A tyrosine sits at the edge of a patch of phenylalanines, in a loop rich in acidic residues. That is our site, on the FKBP-type PPIase domain of trigger factor from Dichelobacter nodosus, and our binder is an antibody Fv. Nothing here is measured: every structure and every outcome is a computer prediction.

Here is the target: GDRLTLDFIGTLNGEPFEGGKGEDFCFNLGSGQMLPDFERGLQGMKAGEEKSFDVQFPEDYPSENLAGKTAQFAATLKKVEAMILP

And here is the starting antibody: VH: EVQLLESGGGLVQPGGSLRLSCAASGFDVGSNVMSWVRQAPGKGLEWVSSILDFIPFTYYADSVKGRFTISRDNSKNTLYLQMNSLRAEDTAVYYCARFVFSGYPGELGQEVWGQGTTVTVSS VL: QAVLTQPASLSASPGASASLTCTLRSGINVGAKTIYWYQQKPGSPPQYLLRYKSDSNKQQGSGVPSRFSGSKDASANAGILLISGLQSEDEADYYCMIRHGDSLVFGGGTKLTVL

Numbering runs sequentially along each chain, without an antibody scheme, and I call the binder's residues heavy or light. At the start, heavy CDR-H2 reaches among those phenylalanines and touches that tyrosine, target Tyr61, while the light chain meets the acidic loop.

Following our first swap, heavy Leu52Asn in CDR-H2, the complex is predicted to be less stable. Leucine rests against target Tyr61 and Pro62, whereas asparagine keeps only the proline. A polar amide is probably a poorer cover for these two rings.

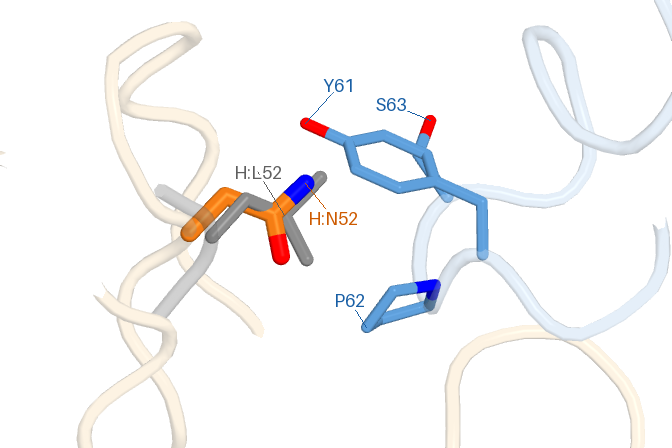
Heavy Leu52Asn beside target Tyr61, Pro62 and Ser63, with the old side chain gray, the new one orange and target residues blue. In every panel, a dashed line is a polar contact in that particular model; the discussion ignores those that don't recur across predictions.

With heavy Phe57Leu in place, predicted binding is stronger than for the start, so this becomes the running best. Both side chains lie against target Glu18 and Gly19. Leucine may fit that loop more comfortably, but the contacts don't explain the gain.

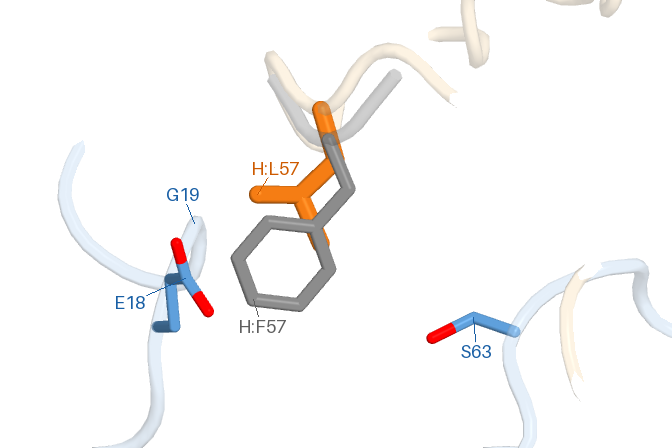
Heavy Phe57Leu beside target Glu18, Gly19 and Ser63.

In CDR-H1, heavy Asn32His leaves modelled binding about as it is. A hydrogen bond to target Gln33 gives way to packing against the same residue, apparently an even trade. Asparagine stays.

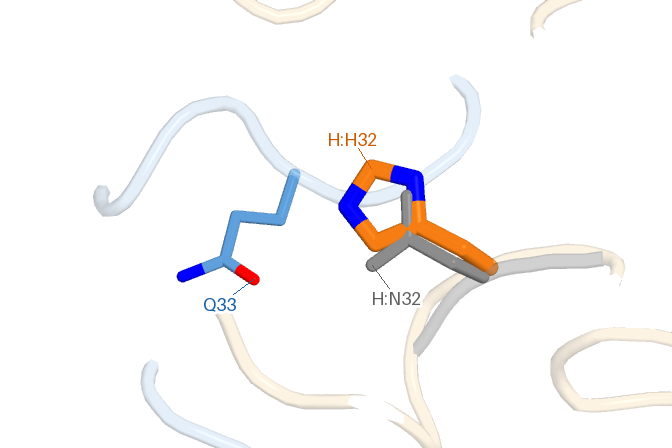
Heavy Asn32His beside target Gln33.

Now the binder is altered by light Arg99Lys, in CDR-L3, and its predicted grip is much the same. Lysine still leans on target Asp60, Tyr61 and Pro62, but loses arginine's backbone hydrogen bonds and its salt bridge to target Glu64. Perhaps the packing matters more here. We keep arginine.

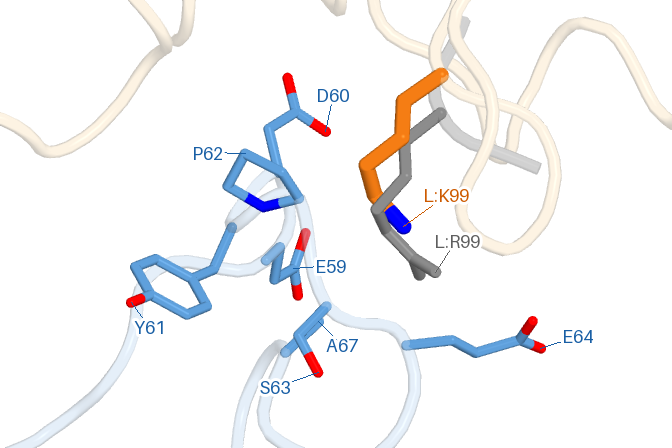
Light Arg99Lys along target residues Glu59 to Glu64.

Following heavy Phe54Tyr, the computed complex is less stable. This CDR-H2 phenylalanine nests among target Phe8, Phe25, Met34, Leu35, Phe38, Phe57 and Phe73. Tyrosine loses touch with target Phe8, Phe57 and Phe73, presumably because a hydroxyl is costly to bury in so oily a pocket.

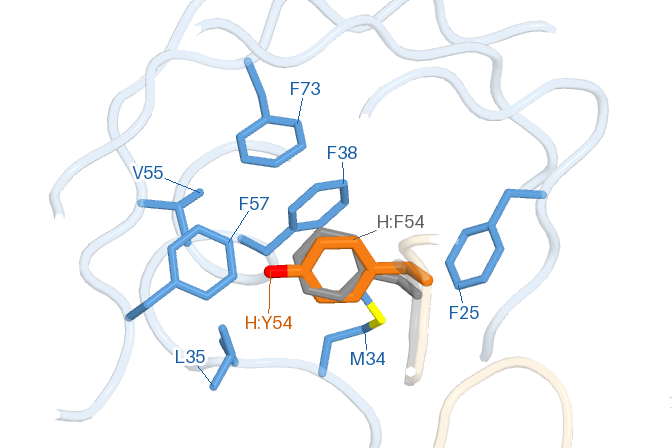
Heavy Phe54Tyr among target Phe25, Met34, Leu35, Phe38, Phe57 and Phe73.

With heavy Ile55Ala next door, binding is predicted to be weaker than for the running best. Isoleucine reaches target Gly19, Phe57, Leu66 and Phe73, while alanine reaches only the glycine. A lone methyl likely leaves hydrophobic space unfilled, and its neighbours in CDR-H2 lose contacts too.

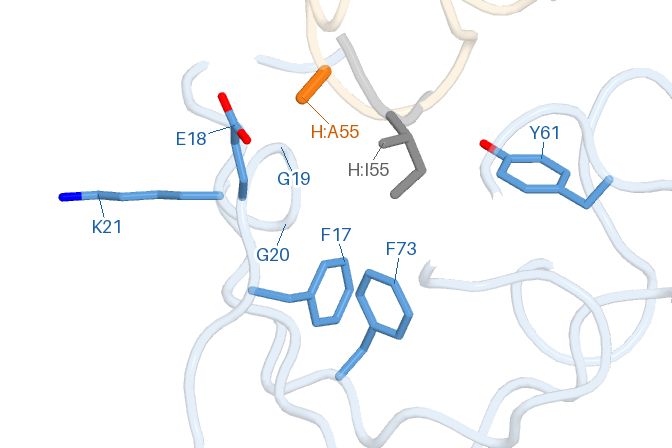
Heavy Ile55Ala near target Phe17, Gly19, Tyr61 and Phe73.

Over in CDR-H3, heavy Glu107Ser strengthens predicted binding, and we carry it forward. Glutamate has no lasting partner, whereas serine hydrogen-bonds to the backbone of target Gly32. Heavy Asp28 and Ser31 also gain contacts with target Gln33, so a small, neutral residue may let this edge settle.

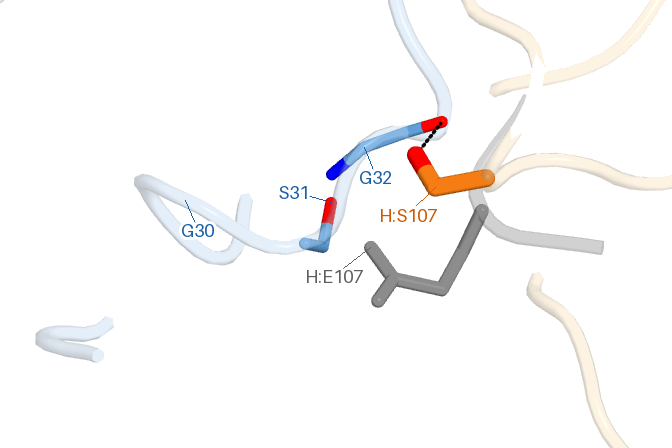
Heavy Glu107Ser beside target Gly30, Ser31 and Gly32.

The binder is next altered by heavy Pro56Asp, in CDR-H2. Its modelled grip tightens, giving a new running best. Both residues touch target Gly19, but aspartate adds a hydrogen bond between the two backbones, and heavy Ile55 now reaches target Tyr61. Proline has no amide hydrogen to donate, so the benefit may owe more to the backbone than to the charge.

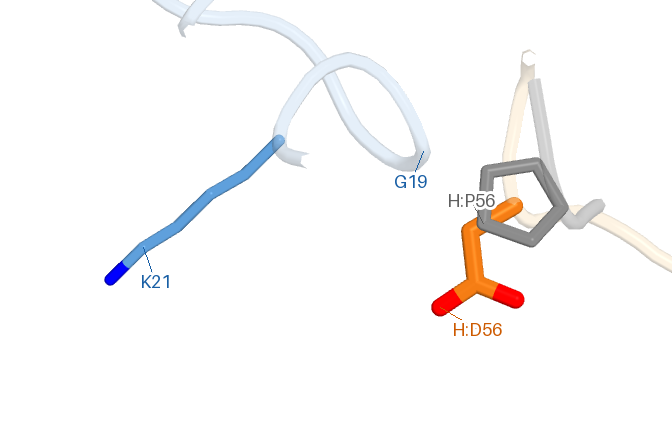
Heavy Pro56Asp beside target Gly19 and Lys21.

Following light Gly101Ala, in CDR-L3, the predicted complex is about equally stable. Glycine only grazes target Ser63 and Glu64, and alanine grazes just the latter. The methyl seems to have little to do, and glycine stays.

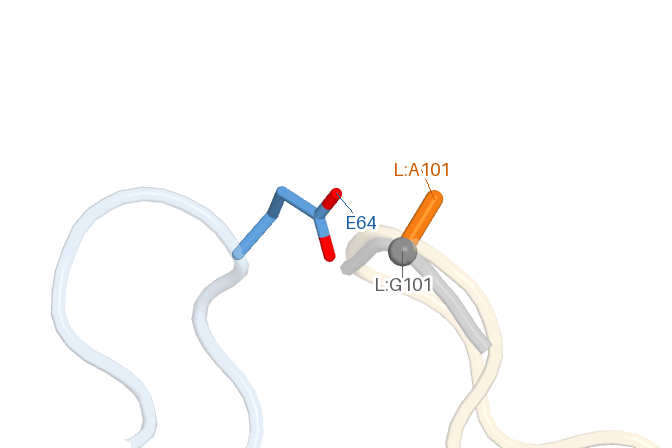
Light Gly101Ala beside target Glu64.

With heavy Pro105Asp in CDR-H3, computed binding is about the same as for the running best. Contact with target Gly32 survives, and losing target Pro36 appears to cost little. We keep proline.

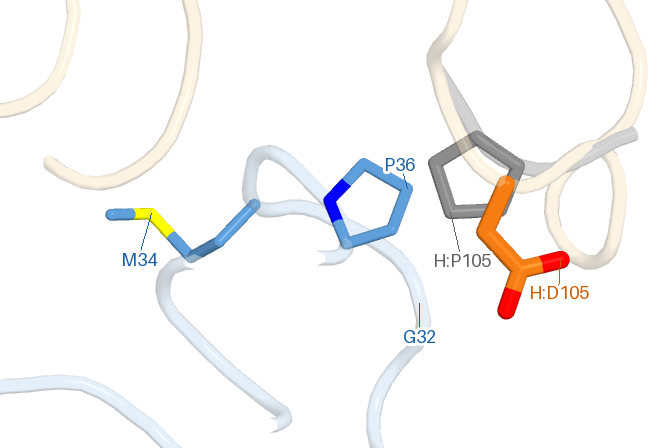
Heavy Pro105Asp near target Gly32, Met34 and Pro36.

In the same loop, heavy Ser102Tyr leaves predicted binding essentially as it is. Serine's hydrogen bonds to target Asp60 are exchanged for a ring against target Pro62. Gains and losses elsewhere may also cancel, and serine remains.

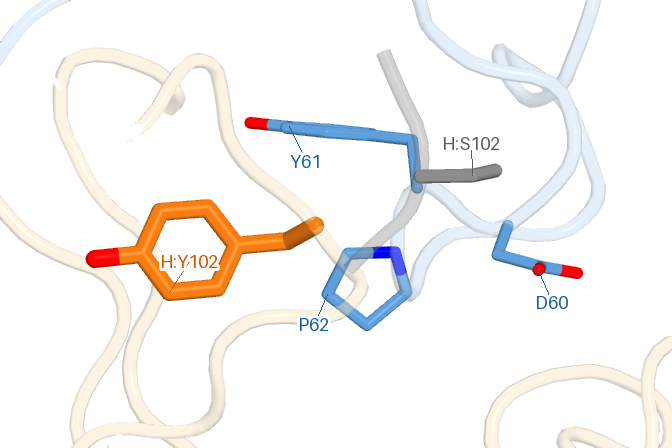
Heavy Ser102Tyr near target Asp60, Tyr61 and Pro62, with the old binder laid onto the new pose.

Alter the binder by light Asp102Leu, in CDR-L3, and its predicted grip loosens greatly. Aspartate hydrogen-bonds to the backbone of target Glu64; leucine's side chain cannot, and scarcely meets that residue. Light Thr34 also loses contacts with target Glu59 and Asp60, suggesting that the aspartate helps seat the light chain along this loop.

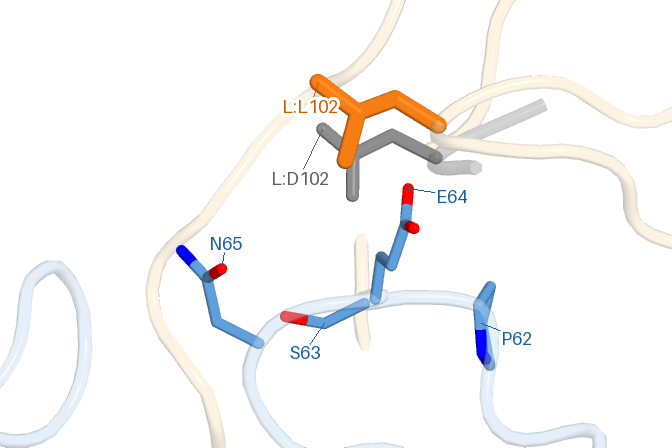
Light Asp102Leu along target residues Pro62 to Asn65.

Following light Lys33His, in CDR-L1, the modelled complex is about as stable as before. Lysine merely brushes target Glu59 and histidine finds no regular partner, so there is probably little to lose. Lysine stays.

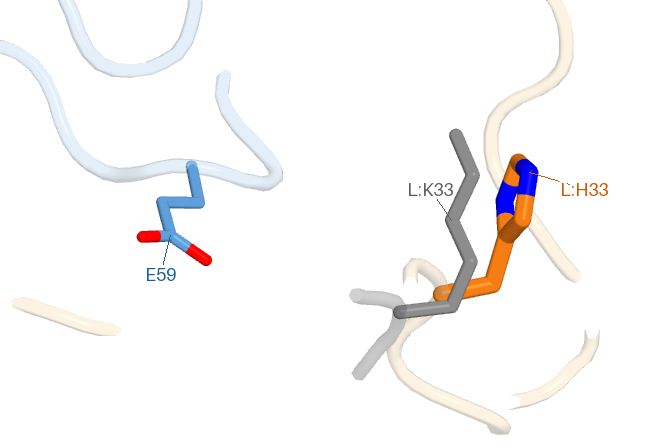
Light Lys33His beside target Glu59.

With heavy Leu57Asn in place, expected binding is weaker than for the running best. Leucine's packing against target Glu18 and Gly19 becomes hydrogen bonding to their backbone. Those bonds may not repay the cost of stripping water from an amide. Of the three residues seen here, the mid-sized nonpolar one ranks highest.

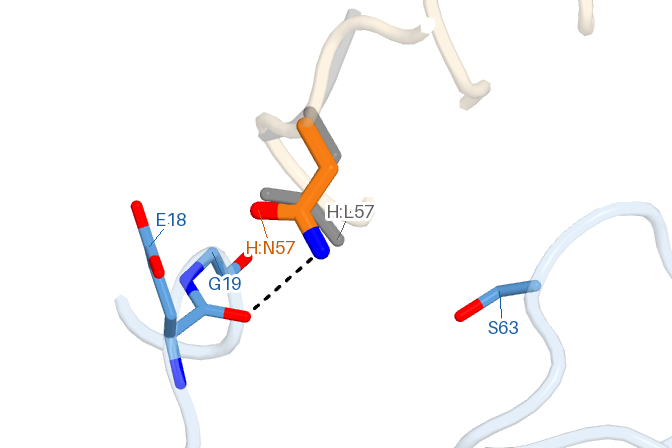
Heavy Leu57Asn beside target Glu18, Gly19 and Ser63.

Back in CDR-L3, light Gly101Phe leaves computed binding roughly unchanged, and the swap is not kept. The ring does rest on target Glu64, which glycine only skims. Since glycine, alanine and phenylalanine fare alike, this position looks peripheral.

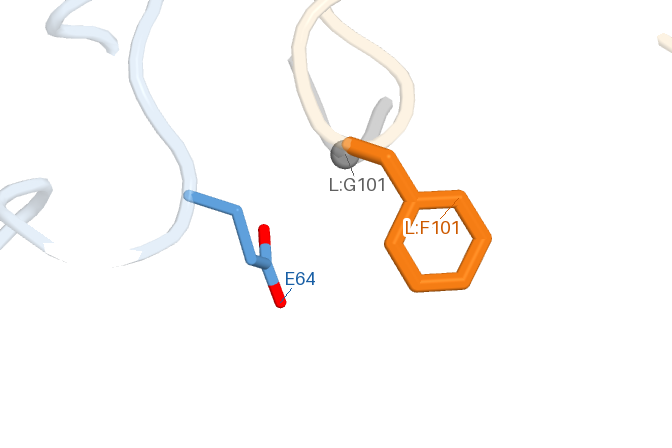
Light Gly101Phe beside target Glu64.

The binder is altered by heavy Ile55Leu, and its modelled grip loosens. Leucine keeps most of isoleucine's partners but misses target Leu66, while heavy Phe54 loses target Leu35. Taken with the alanine design, this suggests that the pocket is sensitive to branching as well as bulk.

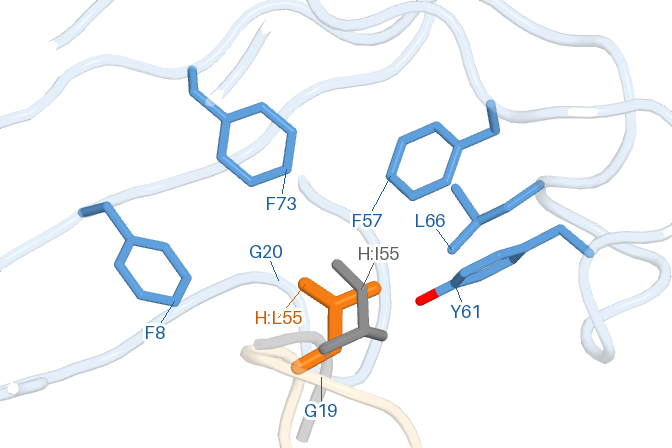
Heavy Ile55Leu among target Gly19, Phe57, Tyr61, Leu66 and Phe73.

Following heavy Asp53Val, the complex is predicted to be far less stable. Aspartate both hydrogen-bonds to target Tyr61 and lies against it; valine touches target Met34 instead. Heavy Phe54 and Ile55 also lose aromatic partners, so the bond to tyrosine plausibly positions the whole tip of CDR-H2.

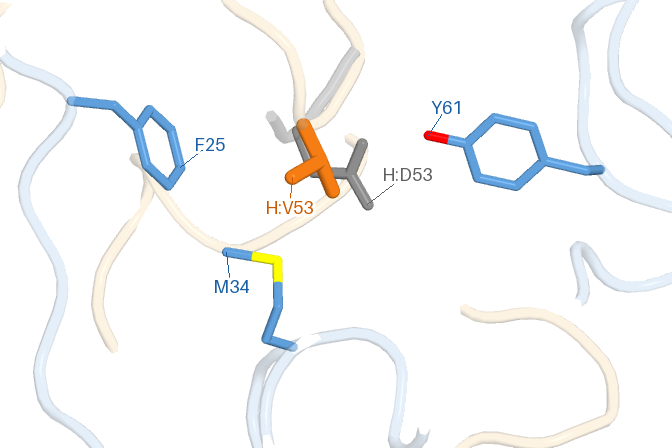
Heavy Asp53Val near target Phe25, Met34 and Tyr61.

With heavy Gly30Asp in CDR-H1, predicted binding is about level with the running best. Glycine is just within reach of target Phe25. Aspartate adds only glancing contact with target Arg3 and Cys26, without a salt bridge, and glycine stays.

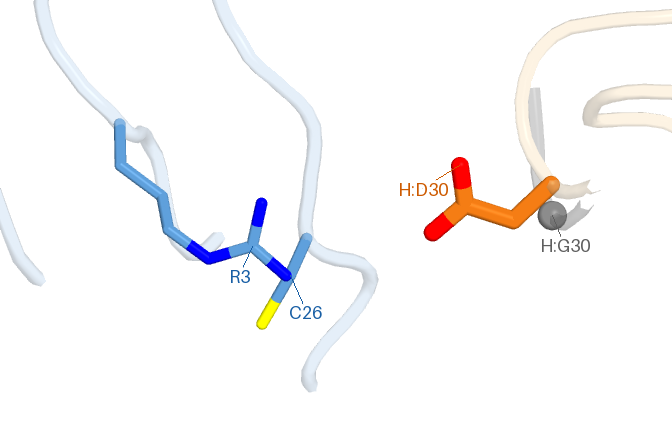
Heavy Gly30Asp near target Arg3 and Cys26.

So the best design of the series is heavy Phe57Leu + Glu107Ser + Pro56Asp. It is predicted to bind far better than the start, with a confidently modelled interface.

Here is its sequence: VH: EVQLLESGGGLVQPGGSLRLSCAASGFDVGSNVMSWVRQAPGKGLEWVSSILDFIDLTYYADSVKGRFTISRDNSKNTLYLQMNSLRAEDTAVYYCARFVFSGYPGSLGQEVWGQGTTVTVSS VL: QAVLTQPASLSASPGASASLTCTLRSGINVGAKTIYWYQQKPGSPPQYLLRYKSDSNKQQGSGVPSRFSGSKDASANAGILLISGLQSEDEADYYCMIRHGDSLVFGGGTKLTVL

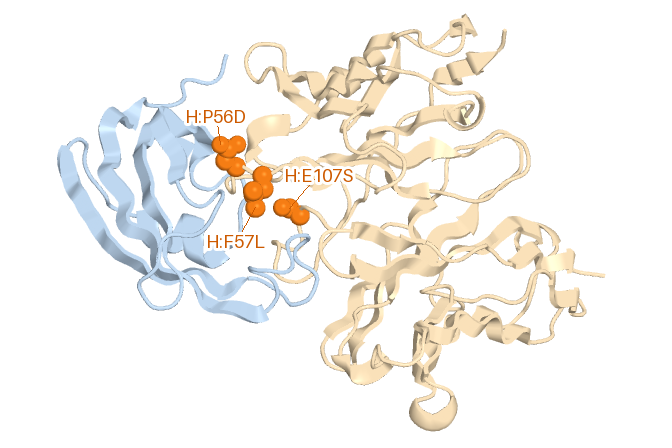
The whole final complex, with the target pale blue, the binder pale orange and the side chains that differ from the start as orange spheres.

What, then, does this target want? The predictions favor a closely fitted hydrophobic tip on CDR-H2, with phenylalanine at heavy 54 and isoleucine at heavy 55. They favor leucines on either side, at heavy 52 and 57, and two polar anchors: heavy Asp53 on target Tyr61, and light Asp102 on the backbone of target Glu64. Around these, they prefer aspartate to proline at heavy 56, where the backbone can bond to target Gly19, and a small, neutral serine to glutamate at heavy 107.

Above all, the predictions argue against replacing either anchor with a hydrophobic side chain. They also disfavor a hydroxyl on the pocket's phenylalanine, a smaller or differently branched residue at heavy 55, and amides in place of the flanking leucines. At peripheral positions such as heavy 30 and light 101, larger side chains are tolerated but bring no clear predicted gain.